# A helical minibinder against proteasome subunit beta type-2

A phenylalanine projected from a helix of human proteasome subunit beta type-2, and a three-helix minibinder of 76 residues gathered nonpolar side chains around its ring.

Target sequence: MEYLIGIQGPDYVLVASDRVAASNIVQMKDDHDKMFKMSEKILLLCVGEAGDTVQFAEYIQKNVQLYKMRNGYELSPTAAANFTRRNLADCLRSRTPYHVNLLLAGYDEHEGPALYYMDYLAALAKAPFAAHGYGAFLTLSILDRYYTPTISRERAVELLRKCLEELQKRFILNLPTFSVRIIDKNGIHDLDNISFPKQGS

Starting binder: PSEEERRRRALERIAREMEPILAQMFGPGSRALALRQALREYLQRYERGAYRSYEEMADEHIKQFRAFLEVFKRLQ

In silico complex, binder last:
């Protein structure tokens, strides 16, 4: 079971993903297991069909880096989101569509923080908060109640933790650890993982 | 009834049954997006073979989301 969540604050974007990959955890275990660094201030979070996630995310990553090499500056989060959408949509028309769900989070000097939701049908939406995975409906309802556009980083981390706690307790999901990152004008920063005690032993 | 008609009836039933759930869990500006995302999730599961029929998909959708509502109420 895979889970992604993002919260856009006034000058940052907070994102989290679970770290569980069944047979792949040894091969894929690092600080961006479901998070792929697109540029210094852009992350793509990708879940879905095994193999599709890495193939699609690395393809986007390669092209974002190539754009920087050709032009001498990085794509904005908005441009990266639209590029990603176009590529996913094109793949839907191909023989081998990618079955992935995405969040794209970034910070732009001119546009500020941005969080984009994209589903496997290439429907793209900019949103103040977003999630993918089992129980996303519950966590989105919690965010809808308590989110404000001026939410502080500390309060956003608390709200994120509350969402993940309710997901763990109420639905008996075995997602013991979440990677947490924040993106702001200074780049992408690792925050402490959010961990939950294993039930029984 | 045709497969397309079964799909249409299932989606209509989901929308009707979800309306009171959405009203309790989301503000007016968030309800349509939340429903759309939920429908997309369940249709994706159907396409991948999780359900034997659109009717079973709708039953599981409504059942699960009523359970989410009960959890949400206890947070208040």
């Amino acid at each position: 079971m895979e889970y992604l969540i993002g919260i856009q604050g006034p000058d940052y974007v907070l994102v989290a993903s679970d770290r569980v990959a069944a047979s792949n955890i040894v091969q894929m275990k690092d600080d961006h297991d479901k998070m792929f660094k697109m540029s210094e201030k852009i992350l793509l979070l990708c879940v879905g069909e095994a193999g599709d996630t890495v193939q699609f995310a690395e393809y986007i990553q390669k092209n974002v880096q190539l754009y920087k090499m050709r032009n001498g500056y990085e794509l904005s989060p908005t441009a990266a989101a639209n590029f990603t959408r176009r590529n996913l949509a094109d793949c839907l028309r191909s023989r081998t569509p990618y079955h992935v769900n995405l969040l794209l989070a970034g910070y732009d000097e001119h546009e500020g923080p941005a969080l984009y939701y994209m589903d496997y049908l290439a429907a793209l939406a900019k949103a103040p908060f977003a999630a993918h995975g089992y129980g996303a409906f519950l966590t989105l309802s919690i965010l809808d109640r308590y989110y404000t556009p001026t939410i502080s980083r500390e309060r956003a981390v608390e709200l994120l933790r509350k969402c993940l706690e309710e997901l763990q307790k109420r639905f008996i999901l075995n997602l013991p650890t979440f990677s947490v990152r924040i993106i702001d004008k200074n780049g992408i920063h690792d925050l402490d993982n959010i961990s939950f005690p294993k039930q029984g032993s | 009834p045709s497969e397309e008609e079964r799909r249409r009836r299932a989606l209509e039933r989901i929308a009707r049954e979800m309306e009171p759930i959405l009203a309790q869990m989301f503000g007016p500006g968030s309800r349509a997006l939340a429903l759309r995302q939920a429908l997309r999730e369940y249709l994706q599961r159907y396409e991948r073979g999780a359900y034997r029929s659109y009717e079973e998909m709708a039953d599981e959708h409504i059942k699960q989301f009523r359970a989410f509502l009960e959890v949400f109420k206890r947070l208040q």

All structures and binding effects described here were predicted by computation, and none was measured.

That phenylalanine was the target's Phe137. Each round applied one or more swaps to the best design so far, and they were carried forward only where stated.

## Round 1: glutamate 41 to tyrosine

Binder Glu41, in helix 2, only grazed target Gly133. When the tyrosine variant was examined, the prediction was a loss of binding relative to the starting design. The ring settled against Gly133, but binder Met18, Ile21 and Leu22 left target Phe137, suggesting that accommodating it displaced helix 1.

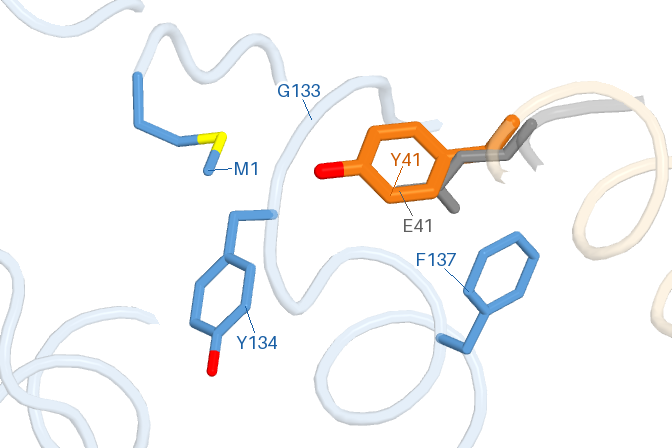
Glutamate 41 (gray) to tyrosine (orange), with target Gly133, Tyr134 and Phe137 in blue. Throughout, dashed lines are the polar contacts of just the one model drawn; only those that persist from model to model count as bonds in the text.

## Round 2: glutamine 64 to phenylalanine

Binder Gln64, in helix 3, lay against target Tyr134 and hydrogen-bonded to it. Phenylalanine was predicted to come out far behind the best design so far. It touched target Tyr134 and Phe171 but could not form the hydrogen bond, which probably mattered more than added nonpolar surface.

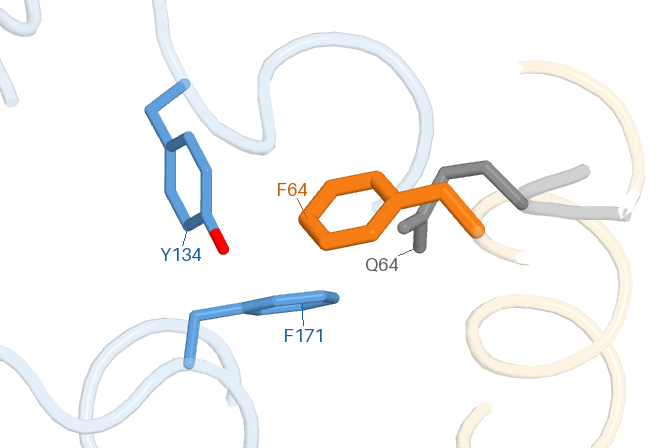
Glutamine 64 to phenylalanine, beside target Tyr134 and Phe171.

## Round 3: glutamine 44 to glutamate

Binder Gln44, in helix 2, hydrogen-bonded to target Asn101 and rested on Tyr120. The swap was expected to make binding neither stronger nor weaker. Glutamate kept the tyrosine contact and bonded to target His99 instead, apparently an even trade.

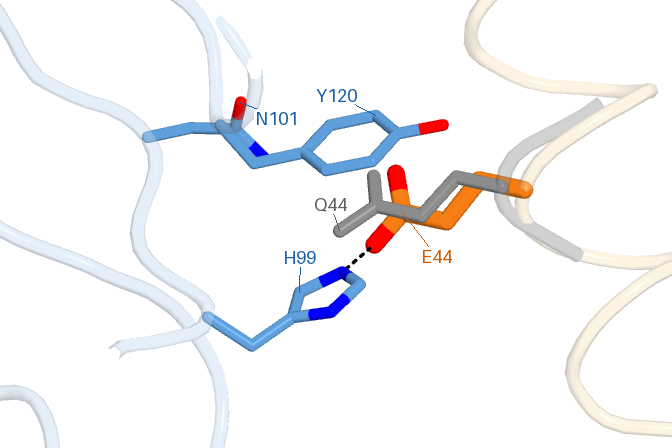
Glutamine 44 to glutamate, with target His99, Asn101 and Tyr120.

## Round 4: arginine 40 to valine, glutamine 64 to aspartate

Binder Arg40, in helix 2, formed a salt bridge with target Asp119 and touched Leu121; binder Gln64 bonded to target Tyr134. With both swaps introduced, predicted binding held steady. Valine lay against target Asp119 and Tyr120, binder Arg36 took over the bridge, and aspartate kept the Tyr134 bond. Preserving both polar links may explain the tolerance.

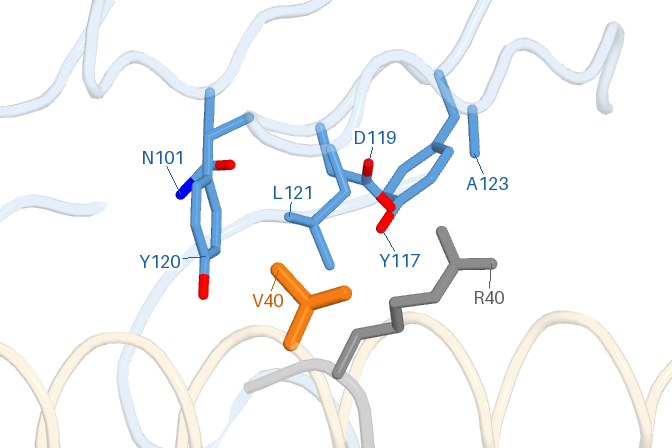
Arginine 40 to valine, near target Asp119, Tyr120 and Leu121.

## Round 5: leucine 22 to tyrosine

Binder Leu22, in helix 1, leaned on target Phe137. For the tyrosine variant, the computed result was a large loss of binding. Tyrosine still reached Phe137, but binder Met18 no longer did. The larger side chain probably crowded the cluster around that ring.

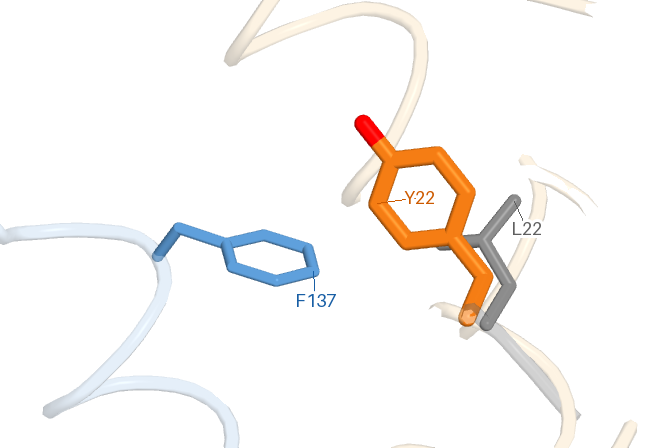
Leucine 22 to tyrosine, beside target Phe137.

## Round 6: phenylalanine 26 to leucine, arginine 45 to valine, arginine 48 to tyrosine

Phe26, in a binder loop, covered target Phe137, Leu140, Ser141 and Asp144. In binder helix 2, Arg45 touched target Tyr134 and Arg48 paired with target Glu49. The variant was predicted to fall far behind the best design so far. It could not be placed reliably on the target, so new contacts were unknown and no single swap could be blamed.

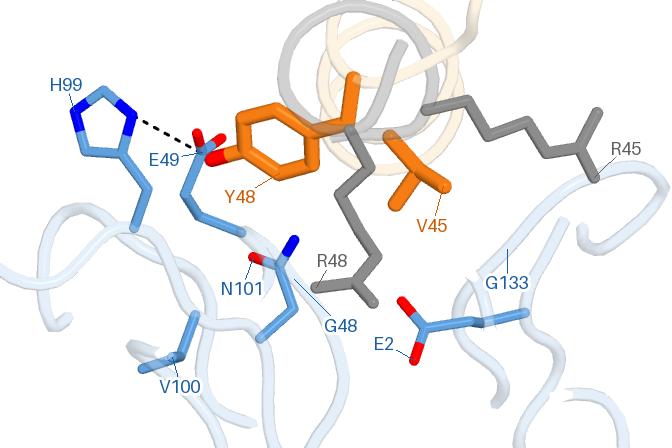
Arginine 48 to tyrosine and arginine 45 to valine, with the old binder overlaid on the new pose near target Glu49, His99 and Gly133.

## Round 7: arginine 45 to leucine, leucine 75 to serine

Binder Arg45 rested on target Tyr134, and Leu75, in the binder's tail, on target Ile142 and Glu166. There was reason to expect weaker binding from this pair. Leucine 45 found no lasting partner. Serine stayed by Glu166 and gained a backbone hydrogen bond with target Lys162, but left Ile142. Either loss of packing could have been responsible.

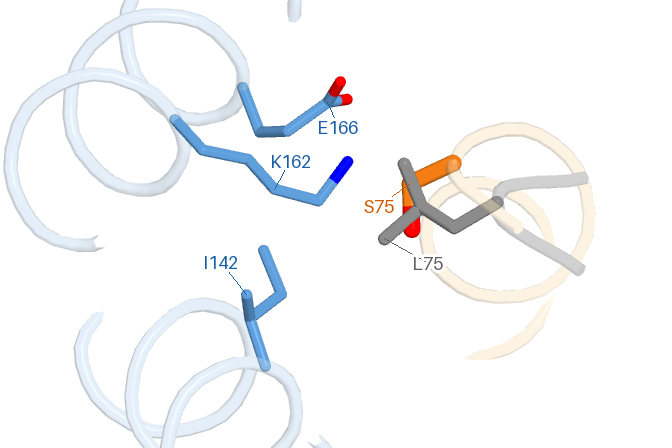
Leucine 75 to serine, with target Ile142, Lys162 and Glu166.

## Round 8: arginine 48 to histidine, glutamine 64 to methionine

Binder Arg48 and Gln64 made polar links to target Glu49 and Tyr134, respectively. When both were replaced, modelled binding declined. Histidine hydrogen-bonded to target His99, while methionine merely brushed target Tyr134 and Phe171. The new bond apparently did not repay the loss of the original links.

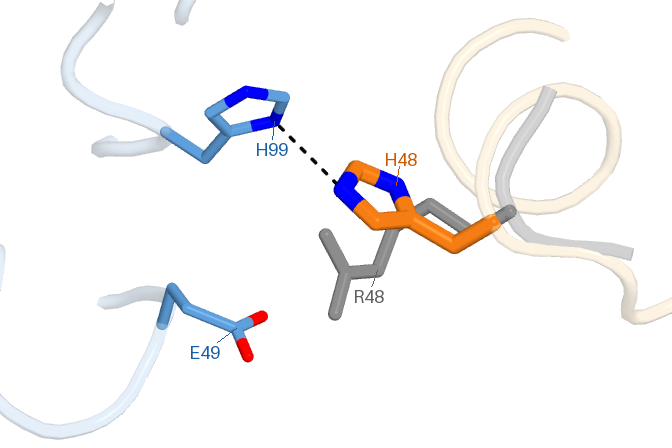
Arginine 48 to histidine, near target Glu49 and His99.

## Round 9: glutamine 37 to threonine, glutamine 64 to aspartate, arginine 74 to glutamate

Binder Gln37, in helix 2, touched target Tyr117 and hydrogen-bonded to the backbone of Ala131. In binder helix 3, Gln64 bonded to target Tyr134, and Arg74 sat near the like charge of target Arg170. The computed result was parity with the best design so far. Threonine met target Tyr117 and Leu140 without the backbone bond, aspartate kept the Tyr134 bond, and glutamate formed a salt bridge with Arg170. Gains and losses may have cancelled.

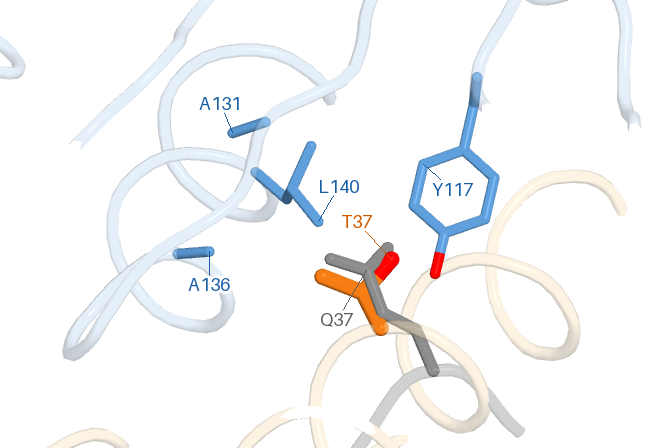
Glutamine 37 to threonine, with target Tyr117, Ala131 and Leu140.

## Round 10: glutamine 37 to threonine

Binder Gln37, the partner of target Tyr117 and Ala131, was now changed alone. The variant was predicted to trail the best design so far. Threonine touched only target Leu140, and binder Phe68 lost target Gly135. The missing Ala131 bond was a likely cost, which the accompanying swaps in round 9 seemed to have offset.

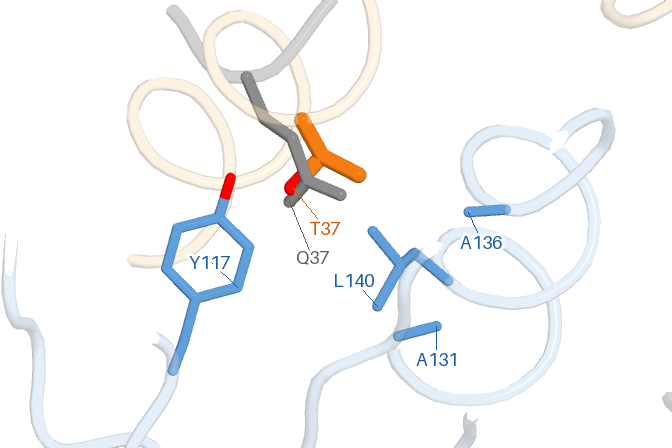
Glutamine 37 to threonine, among target Tyr117, Ala131, Ala136 and Leu140.

## Round 11: phenylalanine 72 to tyrosine

Binder Phe72, in helix 3, lay across target Ser141 and Arg145. Tyrosine was expected to leave binding about the same. It kept both contacts, suggesting that the ring did the work and the hydroxyl was simply tolerated.

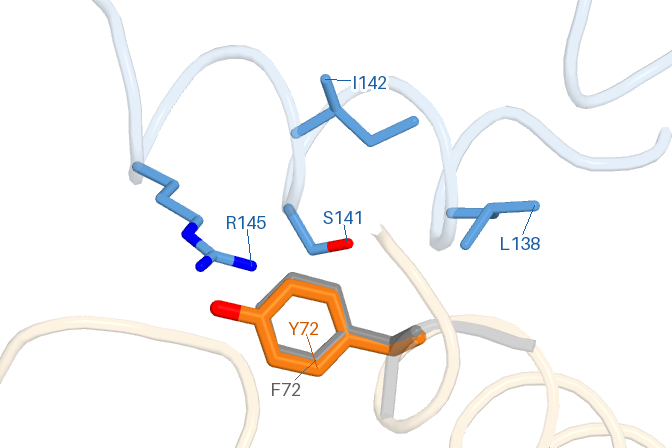
Phenylalanine 72 to tyrosine, beside target Ser141 and Arg145.

## Round 12: glutamine 37 to tryptophan, glutamine 44 to tyrosine

These binder glutamines hydrogen-bonded to target Ala131 and Asn101, respectively. When both became aromatic, predicted binding declined steeply. Tryptophan spread over target Tyr117, Phe129, Ala130 and Leu140, and tyrosine met target Tyr120. Both hydrogen bonds vanished, however, and binder Ile21 left target Phe137. Together these losses may have outweighed the new packing.

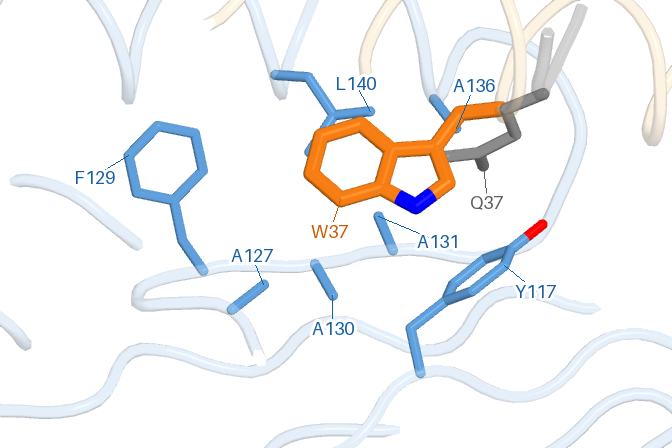
Glutamine 37 to tryptophan, with target Tyr117, Phe129, Ala130 and Leu140.

## Round 13: phenylalanine 26 to glutamine

Binder Phe26 spanned the target helix from Phe137 to Asp144. For the glutamine variant, the prediction was a large loss of binding. As in round 6, which also removed this ring, no dependable bound arrangement emerged. Phe26 probably served as a hydrophobic anchor.

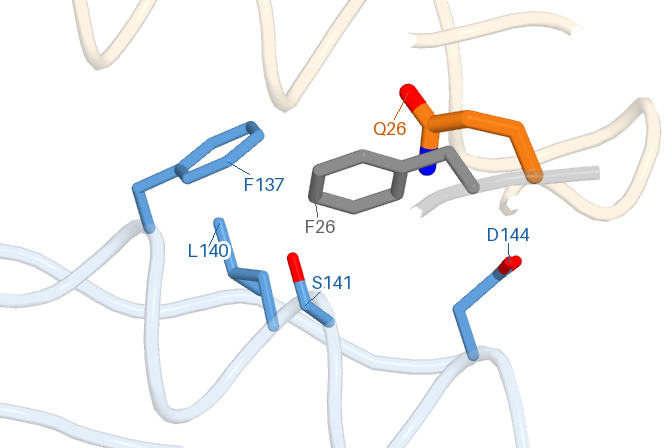
Phenylalanine 26 to glutamine, with target Phe137, Leu140, Ser141 and Asp144.

## Round 14: leucine 22 to alanine, glutamine 37 to threonine

Binder Leu22 touched target Phe137, while binder Gln37 engaged target Tyr117 and Ala131. The pair was predicted to come out ahead of the best design so far, and both swaps were carried forward.

Alanine scarcely reached Phe137 and binder Ile21 withdrew from it, but binder Leu35 and Ala38 now met the ring. Threonine lay against target Tyr117 and Leu140. Since threonine alone had fared worse, alanine made the difference in this pairing, perhaps by leaving room for helix 2 to close on Phe137.

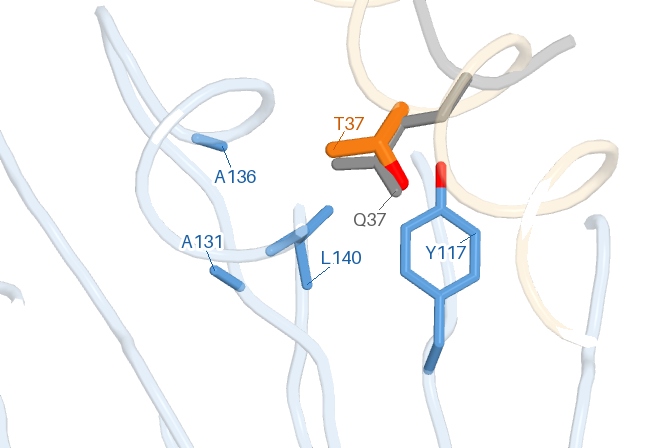
Glutamine 37 to threonine, near target Tyr117 and Leu140.

## Round 15: arginine 40 to valine

Binder Arg40 now lay along target Asp119, Tyr120 and Leu121, retaining its salt bridge to the aspartate. Valine was expected to strengthen binding, and it was kept. It rested on Asp119 and Tyr120 while binder Arg36 again supplied the bridge. A compact side chain may thus have replaced a flexible one without sacrificing charge pairing. The contacts did not explain why the similar arrangement in round 4 only broke even.

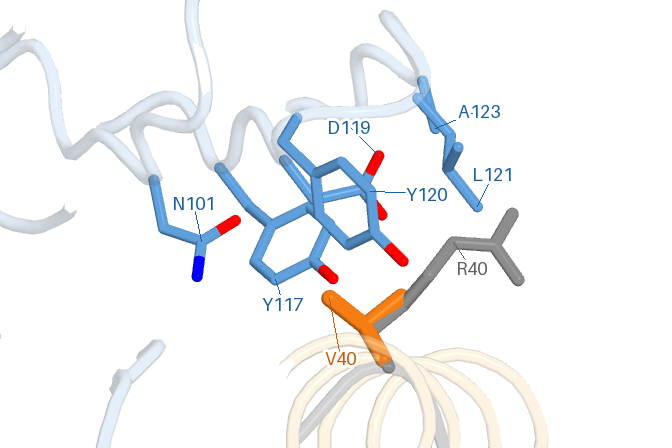
Arginine 40 to valine, beside target Asp119, Tyr120 and Leu121.

## Round 16: serine 30 to arginine, glutamine 64 to aspartate, phenylalanine 65 to alanine

Binder Ser30, in helix 2, touched target Phe129 and hydrogen-bonded to Asp144. In binder helix 3, Gln64 bonded to target Tyr134 and Phe65 met target Phe137. With these swaps introduced, predicted binding improved, and all three were retained.

Arginine formed a salt bridge with Asp144 and stretched along target Pro128 and Phe129. Aspartate preserved the Tyr134 bond, and alanine still touched Phe137. The new charge pair and reduced crowding were both plausible causes, though neither was isolated.

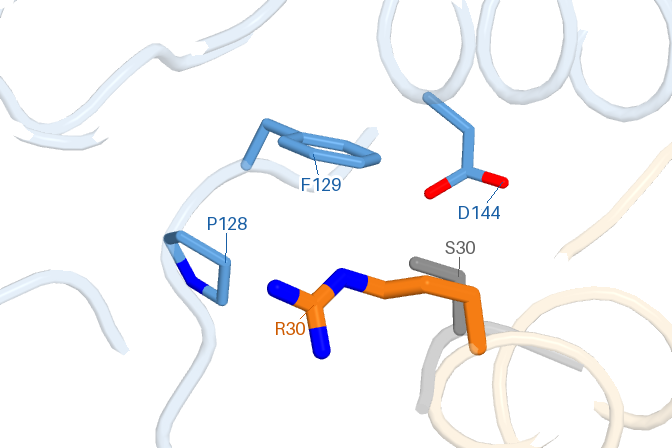
Serine 30 to arginine, with target Pro128, Phe129 and Asp144.

## Round 17: threonine 37 to tryptophan

Binder Thr37 sat against target Tyr117 and Leu140. The computed result for tryptophan was parity with the best design so far. It kept those partners and added target Ala130, but binder Arg30 lost its salt bridge and binder Leu33 left target Tyr117 and Ala125. Its extra reach apparently came at its neighbors' expense.

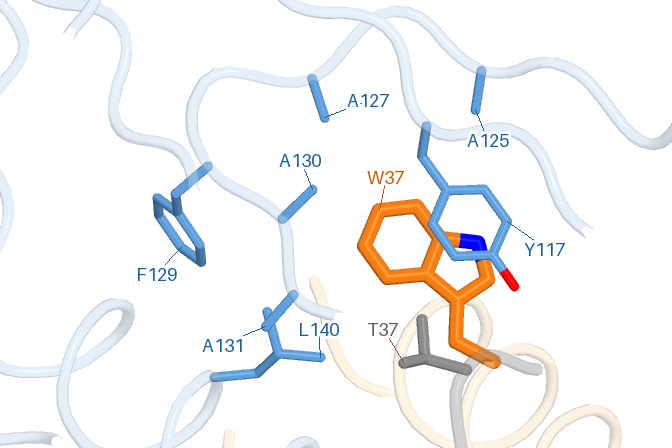
Threonine 37 to tryptophan, among target Tyr117, Ala130 and Leu140.

## Round 18: methionine 25 to serine, leucine 35 to isoleucine, glutamine 44 to methionine

Binder Met25, in helix 1, touched target Phe137 and Ser141. In binder helix 2, Leu35 also met Phe137, and Gln44 engaged target Asn101 and Tyr120. The variant was predicted to come out level with the best design so far. Serine made only glancing contact and isoleucine none that persisted, whereas methionine lay across target His99, Val100, Asn101 and Tyr120. That packing may have balanced the losses around Phe137.

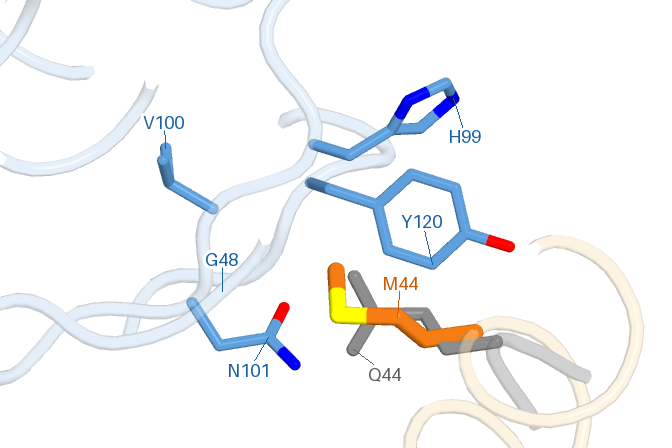
Glutamine 44 to methionine, with target His99, Val100, Asn101 and Tyr120.

## What the target wants from a binder

The design from round 16 was the best overall, with predicted binding far better than at the start. It carried leucine 22 to alanine, serine 30 to arginine, glutamine 37 to threonine, arginine 40 to valine, glutamine 64 to aspartate and phenylalanine 65 to alanine.

Final binder: PSEEERRRRALERIAREMEPIAAQMFGPGRRALALRTALVEYLQRYERGAYRSYEEMADEHIKDARAFLEVFKRLQ

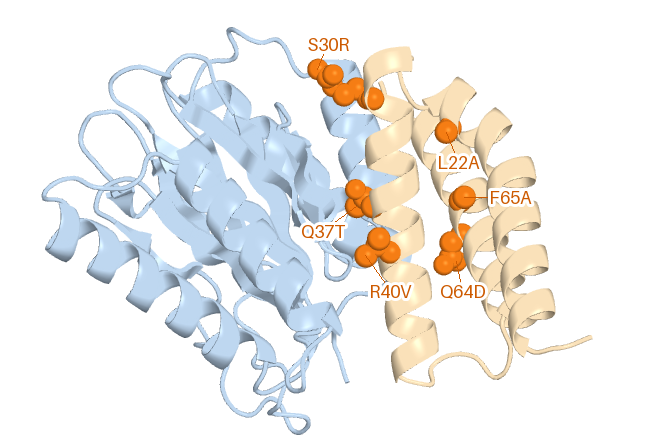
The final complex, with the target pale blue, the binder pale orange and side chains that differ from the start as orange spheres.

The predictions favored a nonpolar but uncrowded enclosure for target Phe137: binder Phe26 as the apparent anchor, Met18, Leu35 and Phe68 alongside, and small residues at 22 and 65. Binder position 72 accepted either phenylalanine or tyrosine.

Around this core, the favored design paired binder Arg30, Arg36 and Arg48 with target Asp144, Asp119 and Glu49, respectively. It placed a compact valine at 40 and a hydrogen-bonding side chain at 64, facing target Tyr134. Binder positions 37 and 44 accepted varied chemistry, depending on the accompanying swaps.

The predictions argued against removing the ring at binder position 26, placing tyrosine at 22 or 41, or trading the hydrogen bond at 64 for nonpolar bulk.